# Shaping a nanobody against protein-L-isoaspartate carboxylmethyltransferase

Target sequence: MPFRTKELLEEWVAEFEPQTGGTIAIDVLRHDDGPGSDTGLIVVRLGRATTDVYLQPVRAGEACWEVHFNAREEHLVLDPAGVSELARELDKAVALCDFLAQKSADHIASH

Starting nanobody: QVQLVESGGGLVQPGRSLRLSCAASGYKRIPIAMAWYRQAPGKQRELVASIITDGNAYYADSVKGRFTISRDNGKNTVYLQMNSLKPEDTAVYYCNVEGSDYWGQGTQVTVSS

Computed backbone of the complex, before any changes:
Amino acid sequence: MPFRTKELLEEWVAEFEPQTGGTIAIDVLRHDDGPGSDTGLIVVRLGRATTDVYLQPVRAGEACWEVHFNAREEHLVLDPAGVSELARELDKAVALCDFLAQKSADHIASH
Amino acid sequence: QVQLVESGGGLVQPGRSLRLSCAASGYKRIPIAMAWYRQAPGKQRELVASIITDGNAYYADSVKGRFTISRDNGKNTVYLQMNSLKPEDTAVYYCNVEGSDYWGQGTQVTVSS
Repeated sequence: MPFRTKELLEEWVAEFEPQTGGTIAIDVLRHDDGPGSDTGLIVVRLGRATTDVYLQPVRAGEACWEVHFNAREEHLVLDPAGVSELARELDKAVALCDFLAQKSADHIASH
Repeated sequence: QVQLVESGGGLVQPGRSLRLSCAASGYKRIPIAMAWYRQAPGKQRELVASIITDGNAYYADSVKGRFTISRDNGKNTVYLQMNSLKPEDTAVYYCNVEGSDYWGQGTQVTVSS
């Protein structure tokens, strides 16, 4: 049964954000049929000049999450410092993805 | 500067169709999510349909099976094909980008015999 609503994901993101020290921008968008839906959408804003990524469950009702790199119109060109910053942002996106998977697994086990 | 321009509304009889368009300009990245909302007189604005860049779409129960959202990522344009229109679909329709507080003027849809 789907369960990852916008509201629940907002709670999970709020729990996660202190671990980042406020260093990545995370938005939770509504993209589902309402209560009980498993299609809330989490967006990570990767720096001002980079492509945003979004996170979704791999399948409804399952604990695993995946990261989608959004489409781009133009090449991404970064100097070495910019690449280093992107790498740090991606490490945090991995941590968020793992966190969401654990919260999902715990939720499934308890309900 | 960001600008949203909705078009395609009108007065139609029940059972007929309309196609709405929204051109979004001033965005430097392809928006991940674009959506249509509607607001009838005296009611709160409500989500009608949402679409992400890969084409995956959500529909409110009241329009599912009748409305189709689509987008052209190269033009930052979102569409709403509205079939089998009913009087309760009467509203001003607004597009929205990623849940922002910015709203255009909308386009009026009136379904009446």

The target is protein-L-isoaspartate carboxylmethyltransferase, or possibly one domain of it. The site spans target strands bearing Leu29, Leu41, Val43 and Tyr54, bordered by loops carrying His31, Arg45, Thr50, Asn70 and several aspartates. Both chains are numbered sequentially, without an antibody scheme.

All structures and binding effects here are computed, not measured, and may be mistaken. Each variant is built from and compared with the incumbent, the best design so far.

## The CDR2 surface

Q: Does Tyr58Lys reduce binding to the target?

A: No, it increases predicted binding. In CDR2, the tyrosine rests against target His31 and Asp32. Lysine touches target His31 and Asp33, while binder Asn56 gains a hydrogen bond to that histidine. A positive charge plausibly suits this acidic loop. The variant becomes the incumbent.

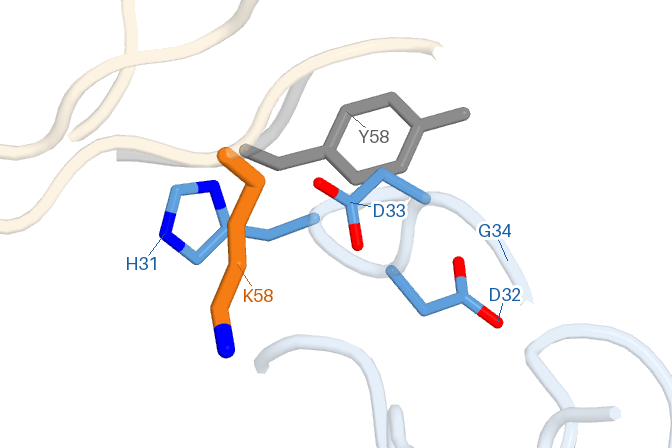
Tyr58Lys beside target His31 to Gly34, with the old side chain gray, the new one orange and target residues blue. Here and below, any dashes link polar atoms that lie close in one sampled model; the text counts only contacts that most of the models share.

Q: Should Ser50Lys be avoided?

A: Yes, modelled binding drops. This CDR2 serine hydrogen-bonds to target His31. Lysine merely lies against that histidine and bonds to the backbone of target Arg30 instead, apparently a poor exchange.

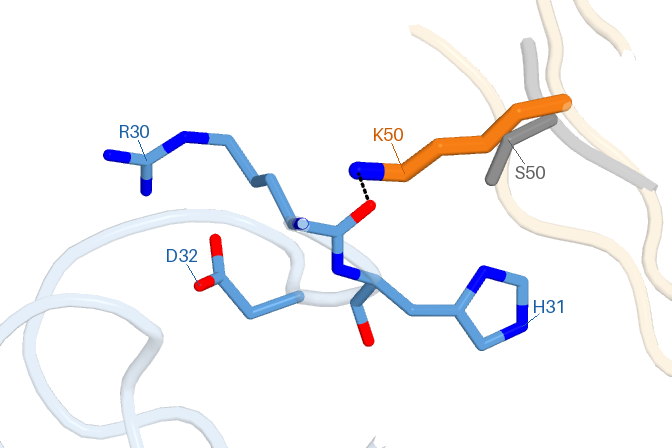
Ser50Lys with target Arg30, His31 and Asp32.

Q: Does the Asp54Met variant retain less affinity than the incumbent?

A: Yes, it is predicted to retain less. The CDR2 aspartate only grazes target Tyr54, and methionine adds just a faint touch on target His68. Binder Arg29 loses its hydrogen bond to the backbone of target Thr50, which may contribute.

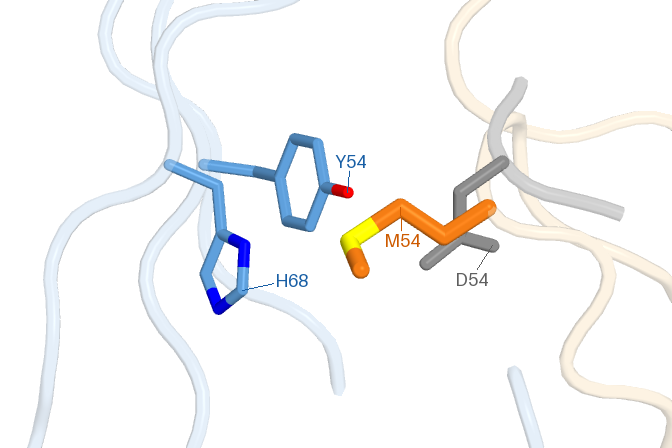
Asp54Met near target Tyr54 and His68.

Q: Does Asp54Val reduce binding?

A: No, computed binding holds. Valine makes no lasting target contact, so the aspartate's brush with target Tyr54 seems dispensable. The incumbent keeps Asp54.

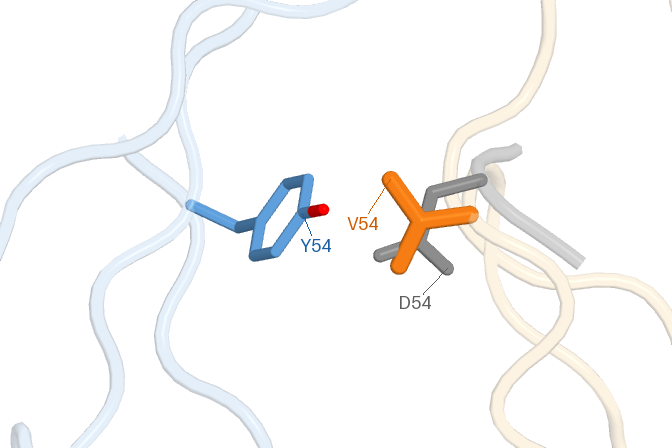
Asp54Val with target Tyr54.

## Around target Tyr54

Q: Should Ile32Lys be avoided?

A: Yes, predicted binding drops sharply. This CDR1 isoleucine nestles among target Val43, Asp52, Tyr54 and Asn70. Lysine gives up the first two, reaches target Leu41 and hydrogen-bonds to target Gln56. The new bond probably cannot repay the cost of placing a charge among nonpolar side chains.

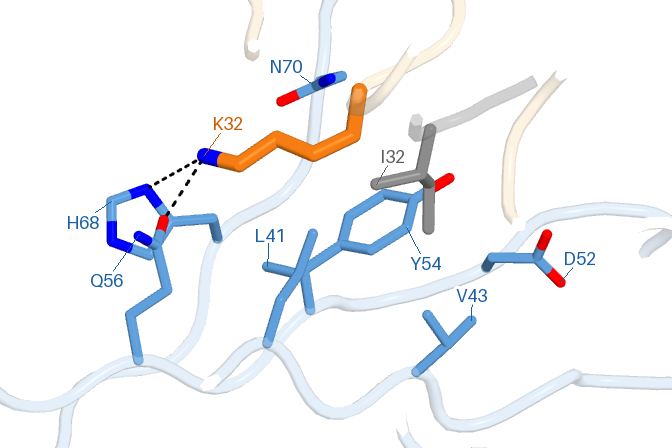
Ile32Lys among target Leu41, Val43, Asp52, Tyr54, Gln56 and Asn70.

Q: Does the Ile52Asn variant retain less affinity than the incumbent?

A: Yes, it retains less in the model. In CDR2, isoleucine presses against target His31 and Tyr54, whereas asparagine only skims them and their neighbors. Binder Asp54 gains a hydrogen bond to target Tyr54, but the lost hydrophobic packing appears to matter more.

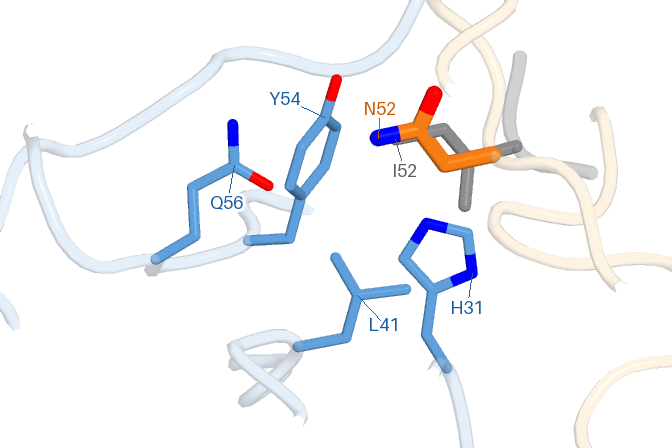
Ile52Asn facing target His31, Leu41, Tyr54 and Gln56.

Q: Does Asp54Pro reduce binding?

A: Yes, it reduces expected binding. Proline loses the faint contact with target Tyr54. Next door, binder Thr53 loses its hydrogen bond and packing with target Asn70, suggesting that the rigid ring reshapes CDR2.

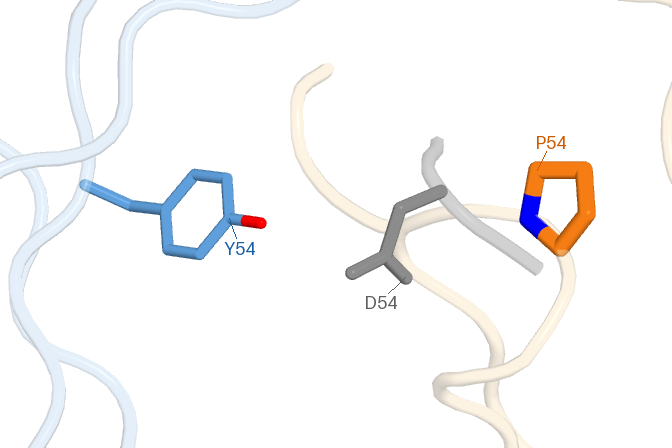
Asp54Pro near target Tyr54.

## The target's Leu29 strand and nearby loops

Q: Should the pair Ala33Leu and Gly99Met be avoided?

A: No, together they boost predicted binding. In CDR1, alanine scarcely reaches target Leu29 and Leu41, while leucine settles against both and His31. In CDR3, glycine has no stable partner, while methionine meets target Lys6, Leu29 and Arg30. The larger nonpolar side chains probably fill unused space, though neither can be credited alone. Both join the incumbent.

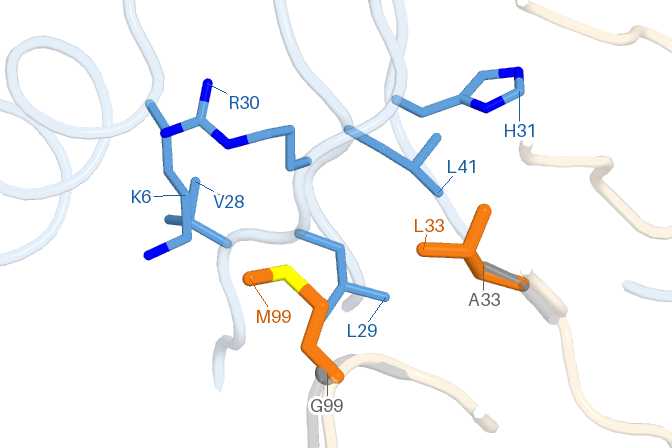
Ala33Leu and Gly99Met with target Lys6, Leu29, Arg30, His31 and Leu41.

Q: Does the Glu98Trp variant retain less affinity than the incumbent?

A: Yes, its computed affinity is lower. The CDR3 glutamate touches target Leu29 and forms a salt bridge with target Arg45. Tryptophan lies against target Arg45 and Asp52 but cannot pair charges. Binder Met99 also loses contact with target Lys6 and Arg30.

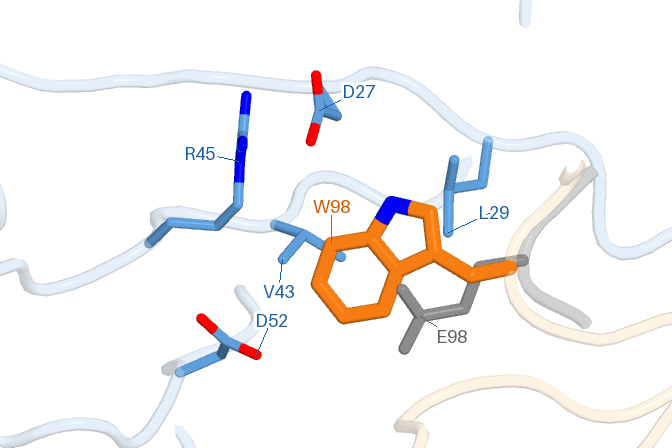
Glu98Trp near target Leu29, Val43, Arg45 and Asp52.

Q: Do Arg29Thr and Ser50Tyr together reduce binding?

A: Yes, they greatly reduce predicted binding. In the incumbent, CDR1's Arg29 touches target Thr50 and Thr51 and forms a salt bridge with target Asp52, while binder Ser50 bonds to target His31. The variant cannot be placed reliably on the target, so contacts cannot show which change is responsible.

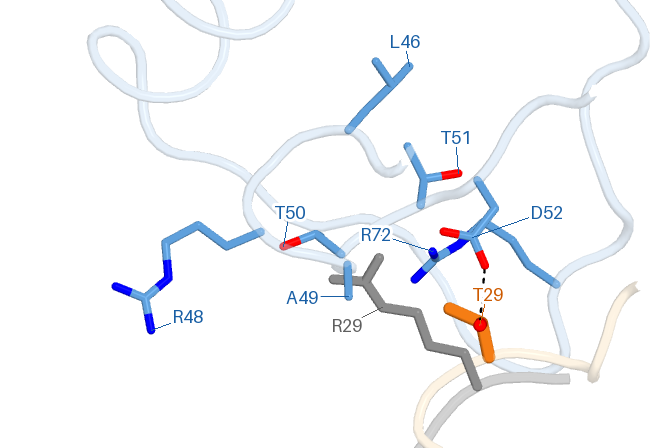
Arg29Thr with target Thr50, Thr51, Asp52 and Arg72.

Q: Should Glu98Gln be avoided?

A: Yes, modelled binding falls. Glutamine keeps the contact with target Leu29 but loses the salt bridge to target Arg45. Its shape is nearly that of glutamate, so this points to the negative charge, which tryptophan also lacks.

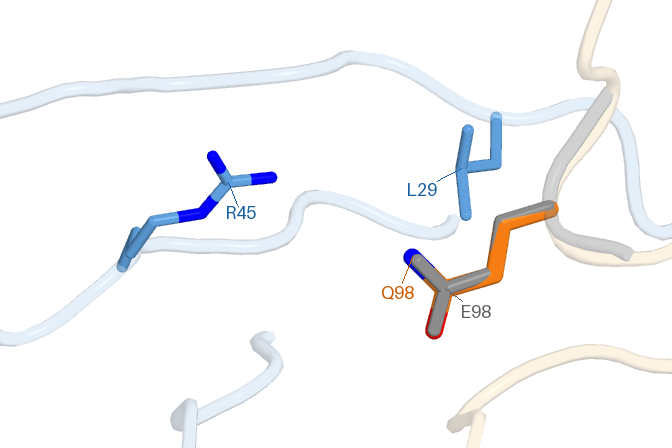
Glu98Gln beside target Leu29 and Arg45.

## The target's Thr50 loop and His31 region

Q: Does the Arg29His variant retain less affinity than the incumbent?

A: No, it is expected to retain about the same. Histidine gives up target Thr51 and the salt bridge to target Asp52, but still touches target Thr50 and hydrogen-bonds to its backbone. This salt bridge therefore looks replaceable. The incumbent is unchanged.

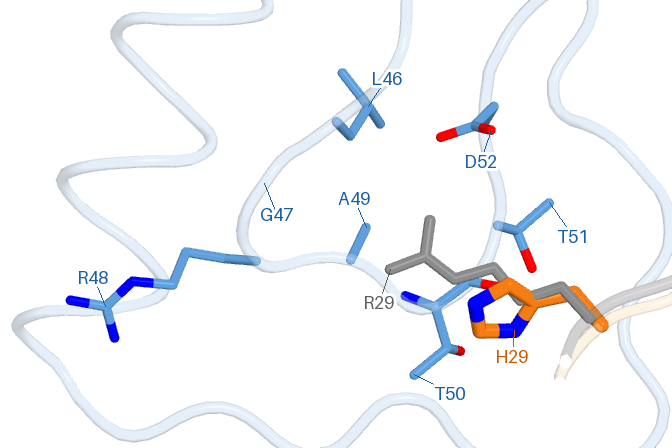
Arg29His along target Leu46 to Asp52.

Q: Does Ala57Thr reduce binding?

A: No, predicted binding holds. At this CDR2 position, both alanine and threonine only brush target His31, and the added hydroxyl finds no target partner. Ala57 stays in the incumbent.

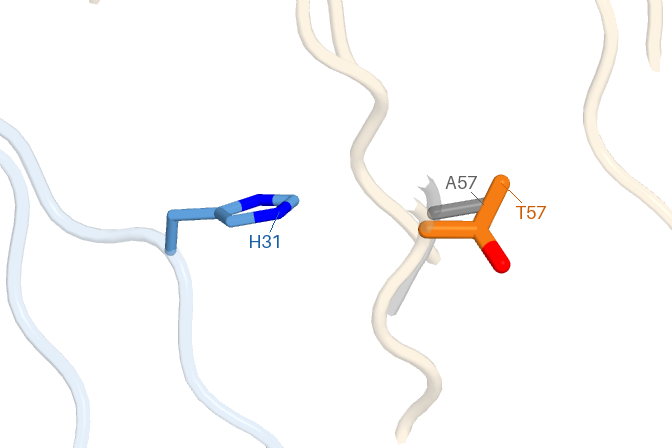
Ala57Thr near target His31.

Q: Should the pair Arg29Ser and Leu33Glu be avoided?

A: Yes, computed binding drops. Serine loses the salt bridge to target Asp52, though it touches target Thr51 and bonds to the backbone of Thr50. Glutamate keeps target Leu41 but loses Leu29 and His31. A charge may suit that largely nonpolar patch poorly, but the two effects cannot be separated.

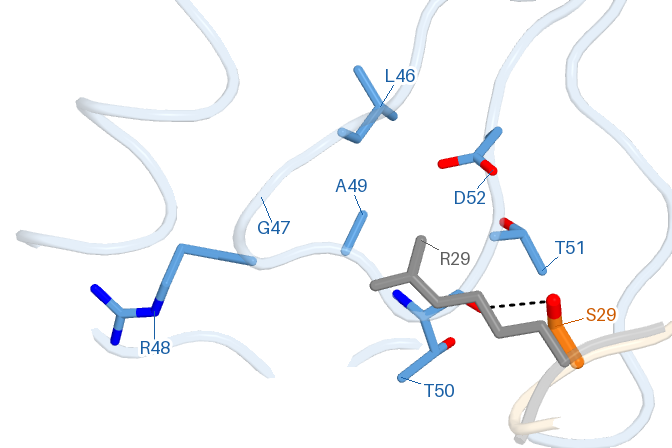
Arg29Ser beside target Leu46 to Asp52.

Q: Does the Met99Ile variant retain less affinity than the incumbent?

A: No, its predicted affinity is about the same. Isoleucine keeps target Leu29 while releasing target Lys6 and Arg30. Those contacts may matter little, or gains elsewhere may offset them, such as binder Lys58 bonding to the backbone of target Asp38. The incumbent keeps Met99.

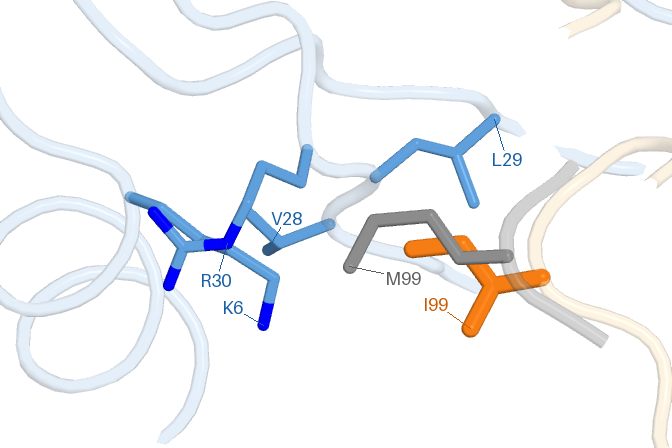
Met99Ile with target Lys6, Val28, Leu29 and Arg30.

Q: Does Arg29Ile reduce binding?

A: No, it increases modelled binding. Isoleucine stays against target Thr50 and Thr51 without the salt bridge to target Asp52. Binder Ile32 regains contact with that aspartate, and binder Lys58 and Lys64 bond to the backbones of target Asp38 and Asp33, respectively, although binder Asn56 loses a backbone bond to target His31. A compact nonpolar side chain may suit the threonines and let the nanobody settle better. This variant becomes the incumbent.

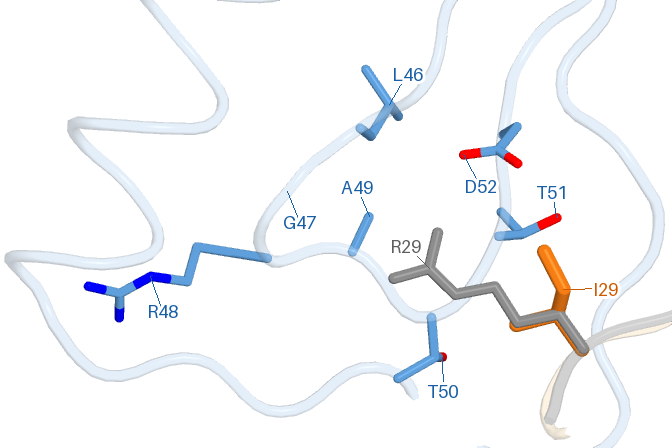
Arg29Ile along target Leu46 to Asp52.

## CDR1 against the target strands

Q: Should Ile32Phe be avoided?

A: Yes, predicted binding falls steeply. Like lysine, phenylalanine keeps target Tyr54 and Asn70 but trades Val43 and Asp52 for Leu41. Binder Leu33 and Ile52 both lose their hold on target Leu41. Being hydrophobic seems insufficient here without isoleucine's size and branched shape.

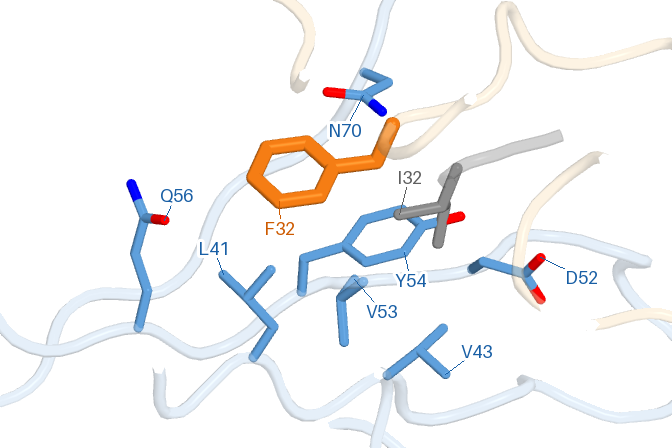
Ile32Phe among target Leu41, Val43, Asp52, Tyr54 and Asn70.

Q: Does the Leu33Tyr variant retain less affinity than the incumbent?

A: Yes, it is predicted to retain far less. Tyrosine keeps target Leu29, His31 and Leu41, and also touches target Arg30 and bonds to its backbone. However, binder Ile52, Lys58 and Glu98 lose contact with target Leu41, Asp38 and Leu29, respectively. The bulky ring may gain its contacts at the expense of the wider interface.

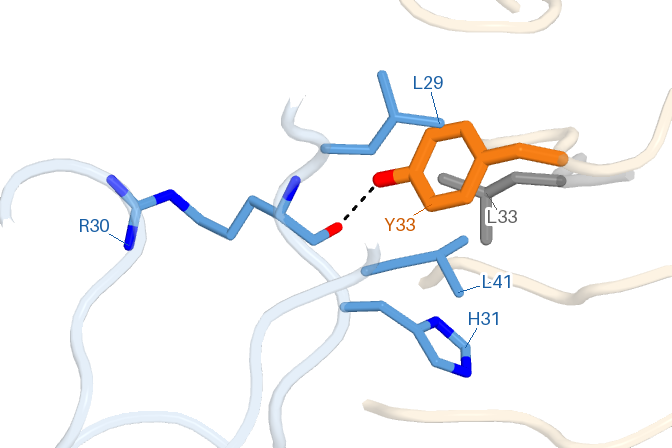
Leu33Tyr with target Leu29, Arg30, His31 and Leu41.

## The whole interface

The best design carries Arg29Ile, Ala33Leu, Tyr58Lys and Gly99Met. It is predicted to bind far better than the starting nanobody, with a confidently modelled interface.

Final sequence: QVQLVESGGGLVQPGRSLRLSCAASGYKIIPILMAWYRQAPGKQRELVASIITDGNAKYADSVKGRFTISRDNGKNTVYLQMNSLKPEDTAVYYCNVEMSDYWGQGTQVTVSS

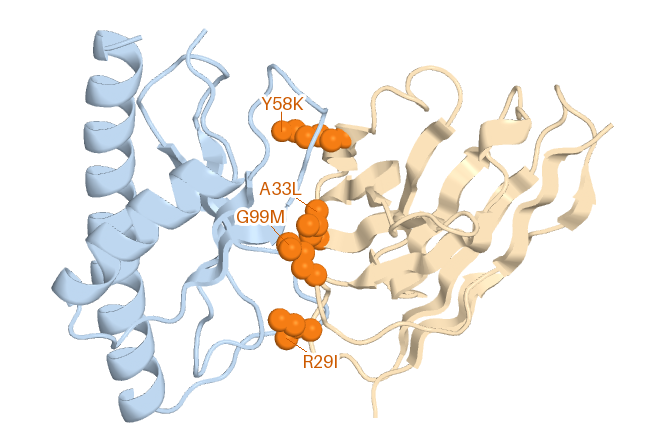
The final complex, with the target pale blue, the binder pale orange and side chains that differ from the start as orange spheres.

The predictions favor an aliphatic center on the binder: Ile32 against target Val43 and Tyr54, Leu33 against target Leu29 and Leu41, and Ile52 against target His31 and Tyr54. Binder Ile29 suits the target's threonines, and either methionine or isoleucine at binder position 99 can cover target Leu29.

Around that center, they favor matched polar groups: negative Glu98 for target Arg45, positive Lys58 for the target's acidic loop, and small Ser50 for target His31. Binder Thr53 and the backbone of binder Ile30 supply hydrogen bonds to target Asn70.

On the binder, the predictions disfavor lysine or phenylalanine at 32, tyrosine at 33, lysine at 50, asparagine at 52, methionine or proline at 54, and losing the charge at 98. A side chain's new contacts appear to help only when the surrounding fit survives.